Nanobody design against RaiA

The target is ribosome-associated translation inhibitor RaiA, from the FCB group.

Target sequence: MKISITARHFSISEETRAYVDNEIKKILKIFDRIISANIILEKIKDYEYETEIIVQAPIKTLTIHEKDEDLIKSVDLAVGKMIRQLKKYKGQFKTKHEKFNDDQ

Starting nanobody, numbered sequentially along the chain: QVQLAESGGGLVQPGGSLRLSCSASGGTDDVRTMGWYRQAPGKQRELVASIRLLGGGGTNYADSVKGRFTISRDNVEKRVYLEMNNLKPEDTAVYYCNAIAYYERYWGQGTQVTVSS

This is the structural model for those sequences.
Amino acid sequence: MKISITARHFSISEETRAYVDNEIKKILKIFDRIISANIILEKIKDYEYETEIIVQAPIKTLTIHEKDEDLIKSVDLAVGKMIRQLKKYKGQFKTKHEKFNDDQ
Amino acid sequence: QVQLAESGGGLVQPGGSLRLSCSASGGTDDVRTMGWYRQAPGKQRELVASIRLLGGGGTNYADSVKGRFTISRDNVEKRVYLEMNNLKPEDTAVYYCNAIAYYERYWGQGTQVTVSS
């Protein structure tokens, strides 16, 4: 399991890095088969930040992007979007309770 | 489901002051950030000010309002205030309260601020 946090074109404080690390660890708890998580924080220009999260999972790579004029809001939105996608992906591995009468 | 209630908008002369208020209700355990965006006619919505409710209360302001506007919070009531001083005609817009809670954006309905002689 590997986690990386990269800031492009700007520096982030230790407090911000710790916040992001904490939030990414919540993503990893959703699905124990995650191979790696890469988080890229980018300052595109003044008041325009983008958070990209790339999760390597079995047979699929999940990628999301979120922007906001506030860096931490872009992180929060990206984490939320990835959580939703991971829950959907994880559900696809489970045997659905089909509405068949054969209840083994 | 978070609901946001705004108040405090109105008509004021240049150089005047207003105080906006916004409260969050309806499941507020994970309200992370609150703040204000504004949209003037024919312009894109822009950030005015935001404040962290989780952590140390860090603030962010648009350059155009620094030194004139102050955002503050009441974590107990899940409420934020925007003190707007030395208002200018360029501050005329609909001001929207915004929150990030449960990893989603929530918006108020907006309150009109008009700065005119």

All structures and outcomes here are computed predictions, and real binding may differ.

The first design makes the mutation p.Thr33Ile in the binder's CDR1, where threonine rests against target Lys73. It scores far below the starting nanobody, which remains the incumbent. No reliable complex emerges, perhaps because a wholly nonpolar side chain suits this charged patch poorly.

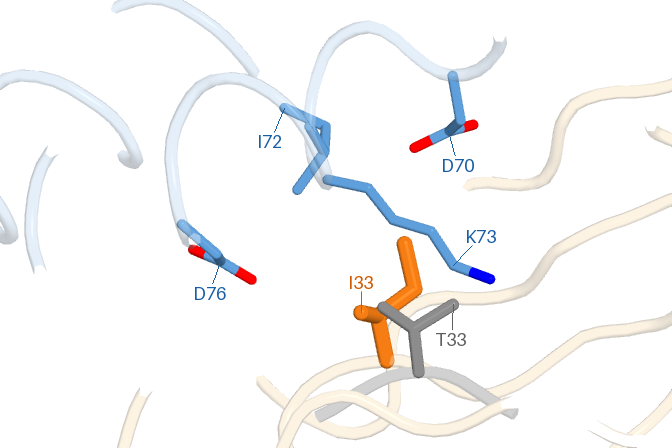
The p.Thr33Ile site near target Asp70, Ile72, Lys73 and Asp76, with the old side chain gray, the new one orange and target residues blue. Only one of the repeated predictions is pictured each time, with dashes for its possible hydrogen bonds; only those that persist from model to model count as bonds in the text.

Design 2 combines p.Ser50Ala in CDR2 with p.Tyr103His in CDR3. The serine hydrogen-bonds to target Asp70, while the tyrosine bonds to target Glu23 and covers Asp76, Val79, Gly80 and Ile83. The pair is predicted to be strongly deleterious. The binding mode becomes uncertain, and either the missing serine hydroxyl or histidine's shorter reach could be responsible.

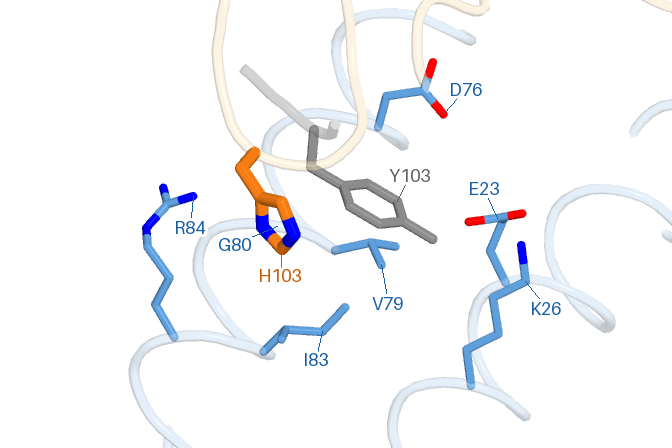
The p.Tyr103His variant laid onto the earlier pose, near target Glu23, Asp76, Val79 and Ile83.

Design 3 changes CDR3 with p.Asn98Phe and p.Arg105Lys. The asparagine hydrogen-bonds to target Lys73, and the arginine forms a salt bridge with target Asp68 while lying against Leu77. It ranks much lower and cannot be placed with confidence. Phenylalanine cannot replace the hydrogen bond, and lysine keeps the charge but not arginine's shape; either may matter.

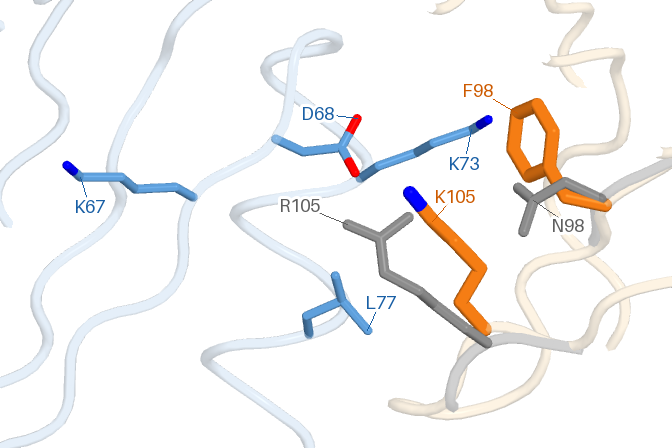
p.Asn98Phe and p.Arg105Lys laid onto the earlier pose, by target Asp68, Lys73 and Leu77.

In design 4, p.Arg32Met replaces a CDR1 arginine that hydrogen-bonds to target Tyr19 and forms salt bridges with Glu23 and Asp76, despite nearby Lys26. This scores far below the incumbent, with no dependable pose. Methionine is long but uncharged, so it probably leaves the acidic residues without a partner.

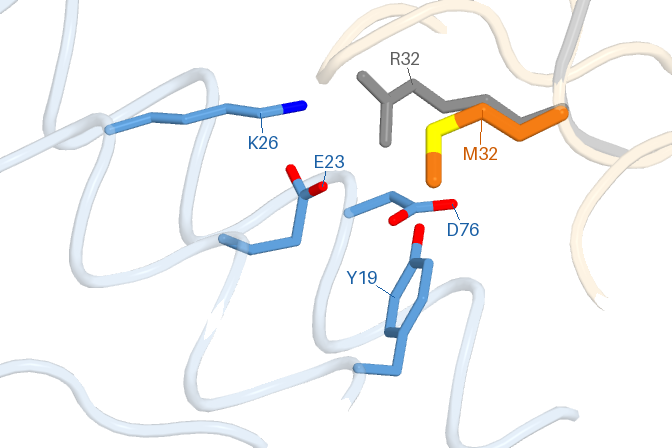
p.Arg32Met laid onto the earlier pose, among target Tyr19, Glu23, Lys26 and Asp76.

Design 5 puts p.Arg32Asn at the same site between the target's acids. It too is predicted to be strongly deleterious, and its placement is unresolved. Polarity alone seems insufficient without arginine's charge and reach.

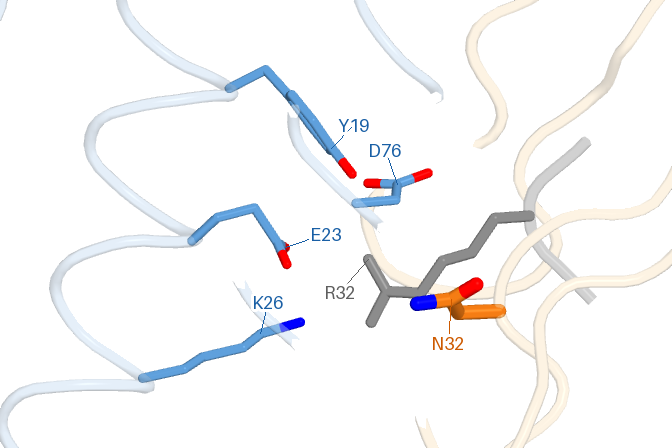
p.Arg32Asn with target Tyr19, Glu23, Lys26 and Asp76.

Design 6 pairs p.Leu54Val in CDR2 with p.Tyr102Asn in CDR3, where neither original residue touches the target consistently. It ranks higher and becomes the incumbent. Binder Val54 just grazes target Tyr19, Asn102 makes no lasting contact, and Ile100 loses touch with target Asp76. These contacts do not explain the gain.

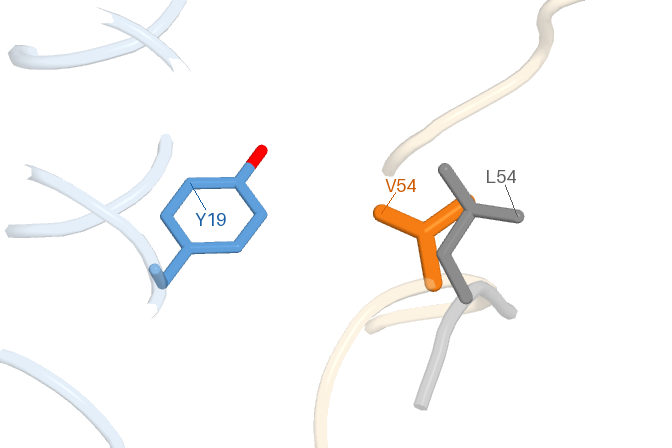
p.Leu54Val beside target Tyr19.

Design 7 carries p.Tyr103Phe and p.Arg105Tyr, altering the residues that bond to target Glu23 and Asp68, respectively. It scores far below the incumbent and yields no trustworthy complex. Phenylalanine lacks the hydroxyl and tyrosine lacks the charge, so either lost polar link could be the cause.

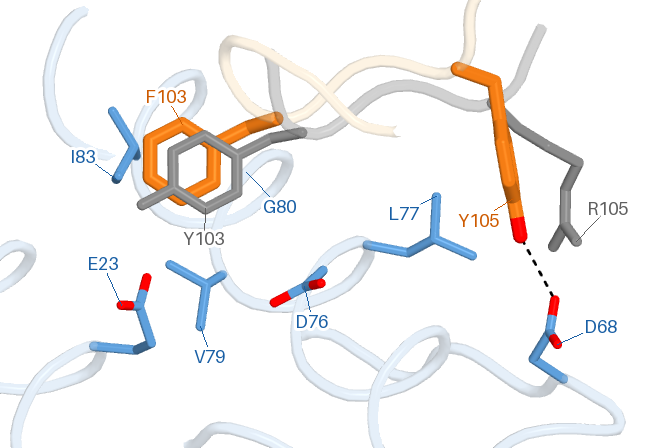
p.Tyr103Phe and p.Arg105Tyr near target Glu23, Asp68, Leu77 and Ile83.

In design 8, p.Ile100Val shortens a CDR3 side chain lying against target Lys73 and Leu77. The mutation is predicted to be deleterious. Valine keeps Lys73 but misses Leu77, and the salt bridge from binder Glu104 to target Arg84 disappears. Isoleucine's extra carbon likely helps seat the loop on the helix.

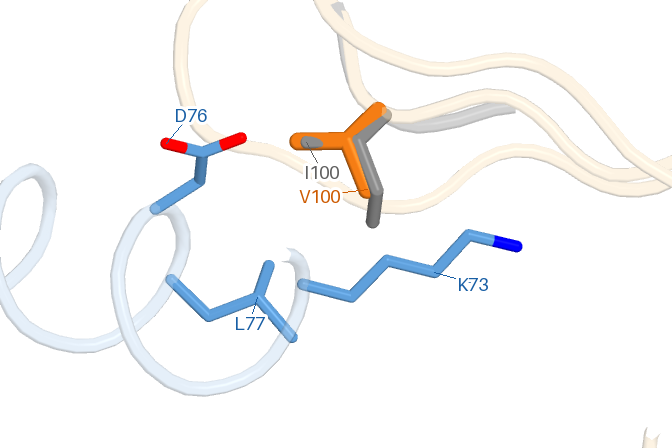
p.Ile100Val facing target Lys73, Asp76 and Leu77.

Design 9 joins p.Arg52Gly, at a CDR2 residue touching target Ile72, with p.Ile100Leu, over target Lys73 and Leu77. It ranks much lower, and the pose is unreliable. Glycine removes a contact and may loosen the loop, while leucine branches differently from isoleucine. Their effects cannot be separated.

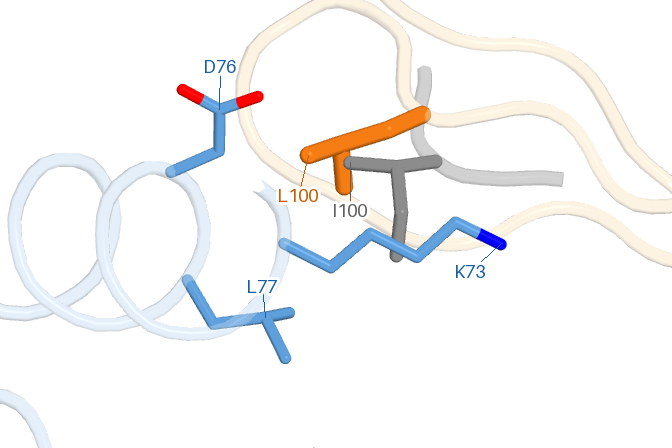
p.Ile100Leu near target Lys73, Asp76 and Leu77.

Design 10 combines p.Tyr103His and p.Arg105Lys, again at the partners of target Glu23 and Asp68. The predicted effect is strongly deleterious, with no settled binding mode. Both substitutions look conservative, but one or both may miss the geometry these acids require.

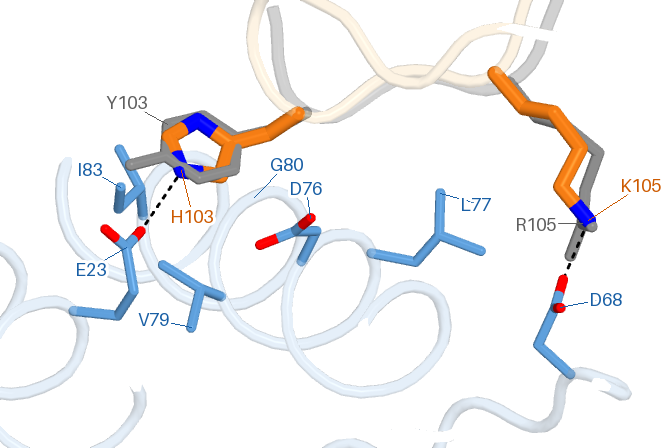
p.Tyr103His and p.Arg105Lys with target Glu23, Asp68, Asp76 and Leu77.

Design 11 introduces p.Asn98Gln and p.Ile100Trp. Both original residues meet target Lys73, and the isoleucine also reaches Leu77. It scores far below the incumbent and has no convincing pose. Both replacements are larger, so crowding is plausible.

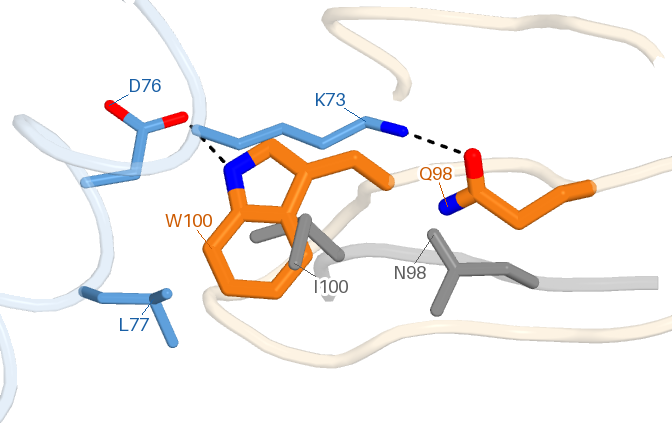
p.Asn98Gln and p.Ile100Trp by target Lys73, Asp76 and Leu77.

Design 12 makes p.Thr33His, replacing the threonine against target Lys73. This is predicted to be beneficial and is carried forward. Histidine lies against target Ile72 and Lys73 and hydrogen-bonds to Asp76, while binder Arg52 gains a salt bridge to target Asp70. The ring probably works by offering both a contact surface and a polar nitrogen, which isoleucine lacks.

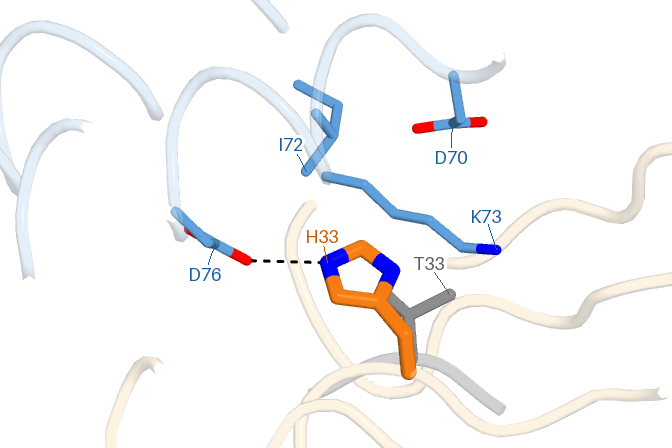
p.Thr33His among target Asp70, Ile72, Lys73 and Asp76.

Design 13 pairs the reversion p.His33Thr with p.Arg105Gln. The histidine contacts target Ile72, Lys73 and Asp76, and the arginine contacts Asp68 and Leu77. It ranks far lower. Threonine only brushes Asp76, and glutamine hardly reaches Asp68 or Leu77. Losing a hydrogen bond and a salt bridge together likely accounts for the drop.

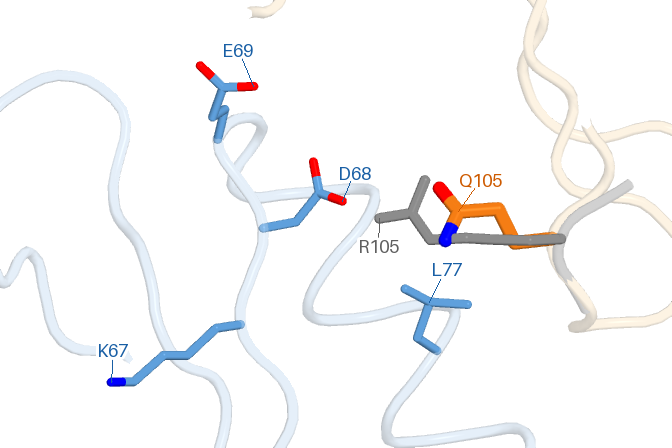
p.Arg105Gln near target Asp68, Glu69 and Leu77.

Design 14 changes CDR2 with p.Leu53Trp and p.Gly55Leu. The original leucine has no persistent target contact, and the glycine only skims target Glu15 and Tyr19. It scores above the incumbent and replaces it. Binder Leu55 now nestles against target Glu15, Thr16, Tyr19 and Ile72, although the Arg52 salt bridge is lost. Trp53 stays clear of the target, so the added nonpolar contact at 55 is the likelier explanation, though neither mutation is tested alone.

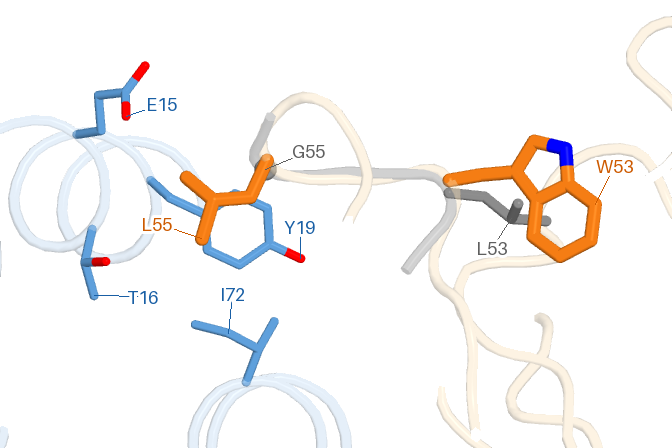
p.Leu53Trp and p.Gly55Leu with target Glu15, Thr16, Tyr19 and Ile72.

Design 15 applies p.Ser50Pro, at a serine now only glancing off target Lys73, and p.Leu55Arg, at the leucine against target Glu15, Thr16, Tyr19 and Ile72. Together they are predicted to be strongly deleterious. Proline touches target Asp70, but arginine keeps only faint contact with Glu15 and Tyr19. The patch may prefer a compact hydrophobe, or proline may strain the binder's backbone.

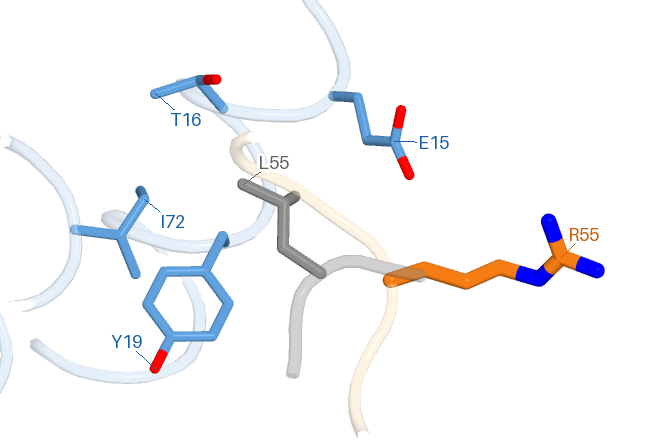
p.Leu55Arg by target Glu15, Thr16, Tyr19 and Ile72.

Design 16 combines p.His33Gln and p.Arg52Ile. Both original residues touch target Ile72, and the histidine also meets Lys73 and Asp76. It ranks much lower. Glutamine preserves those contacts and adds a hydrogen bond to the Ile72 backbone, and isoleucine also touches Ile72. The local contacts leave the drop unexplained, though binder Leu55 slips away from target Glu15 and Thr16.

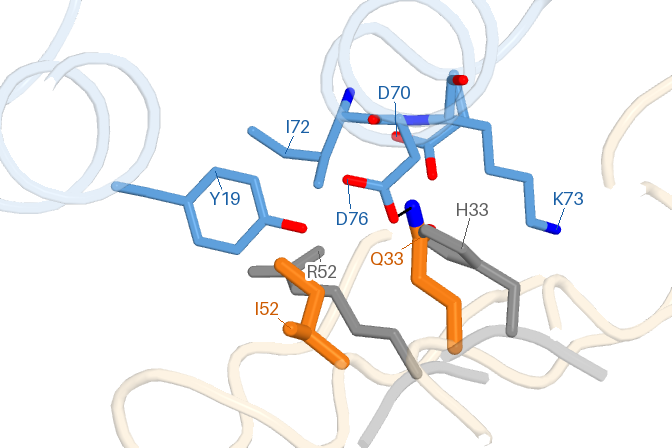
p.His33Gln and p.Arg52Ile near target Asp70, Ile72, Lys73 and Asp76.

In design 17, p.Arg32Ala and p.Arg105Ile replace the arginines bridging to target Glu23 and Asp76, and to Asp68, respectively. It scores far below the incumbent. The pose shifts, with alanine scarcely meeting Asp76 and isoleucine retaining only target Leu77. The missing salt bridges are the probable cause, consistent with the other position 32 variants.

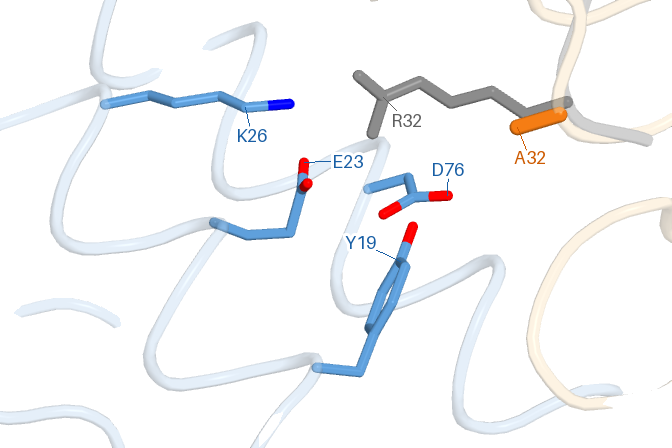
p.Arg32Ala with target Tyr19, Glu23, Lys26 and Asp76.

Design 18 makes p.Ser50Thr, at the serine near target Lys73, and p.Tyr103Arg, at the tyrosine spanning target Glu23, Asp76, Val79, Gly80 and Ile83. The pair is predicted to be neutral, so the incumbent stays. Threonine touches target Asp70. Arginine forms a salt bridge with Glu23 and keeps most of the helix contact, but loses Ile83 and approaches the like-charged target Lys26. These gains and costs may cancel.

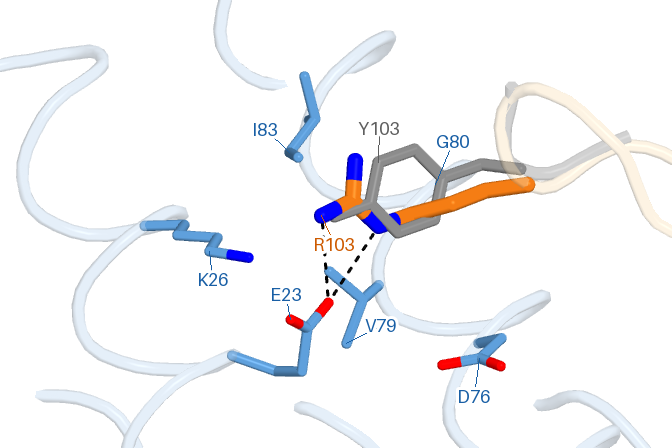
p.Tyr103Arg among target Glu23, Lys26, Asp76, Val79 and Ile83.

Design 19 carries p.Tyr103Pro and p.Glu104Arg, changing that same tyrosine and the glutamate paired with target Arg84. It ranks far lower. Proline touches target Ile83 and bonds through its backbone to Arg84 but loses Glu23, while the new arginine finds no stable partner. Both the shortened side chain and the reversed charge plausibly contribute.

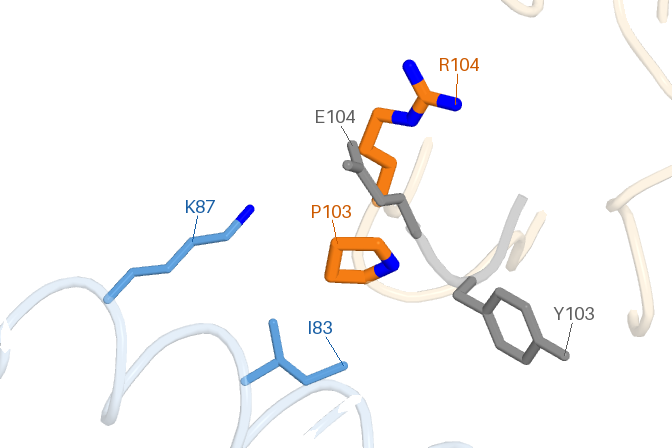
p.Tyr103Pro and p.Glu104Arg near target Ile83 and Lys87, with the old binder laid onto the new pose.

Design 14 is the best overall, carrying p.Thr33His, p.Leu53Trp, p.Leu54Val, p.Gly55Leu and p.Tyr102Asn. It ranks far above the start and has a confidently predicted interface.

Final sequence: QVQLAESGGGLVQPGGSLRLSCSASGGTDDVRHMGWYRQAPGKQRELVASIRWVLGGGTNYADSVKGRFTISRDNVEKRVYLEMNNLKPEDTAVYYCNAIANYERYWGQGTQVTVSS

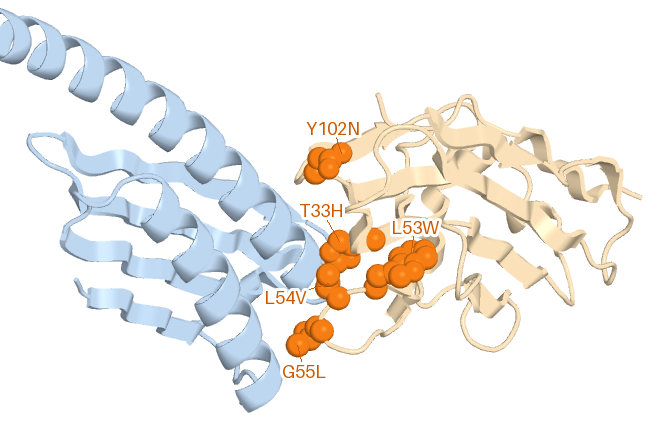
The final complex, with the target pale blue, the binder pale orange and side chains that differ from the start as orange spheres.

The predictions favor a binder that meets RaiA's charged residues with well-placed partners and covers the nonpolar helix surface between them. The clearest preferences are binder Arg32 for target Glu23 and Asp76, His33 for Ile72, Lys73 and Asp76, and Ile100 for Lys73 and Leu77. Evidence from paired mutations also supports a hydrophobe such as leucine at binder position 55 against target Tyr19 and Ile72, a long hydrogen-bond donor at 103 reaching Glu23, glutamate at 104 for Arg84, and arginine at 105 for Asp68. Framework contacts with the target's loop residues Tyr47, Glu69 and Asp70 complete the modelled interface.

The predictions disfavor removing the charge at binder position 32, placing isoleucine at 33 or shortening Ile100. Designs that enlarge Asn98 or replace Arg52 or Arg105 also rank much lower, although each carries a second mutation that may share the blame.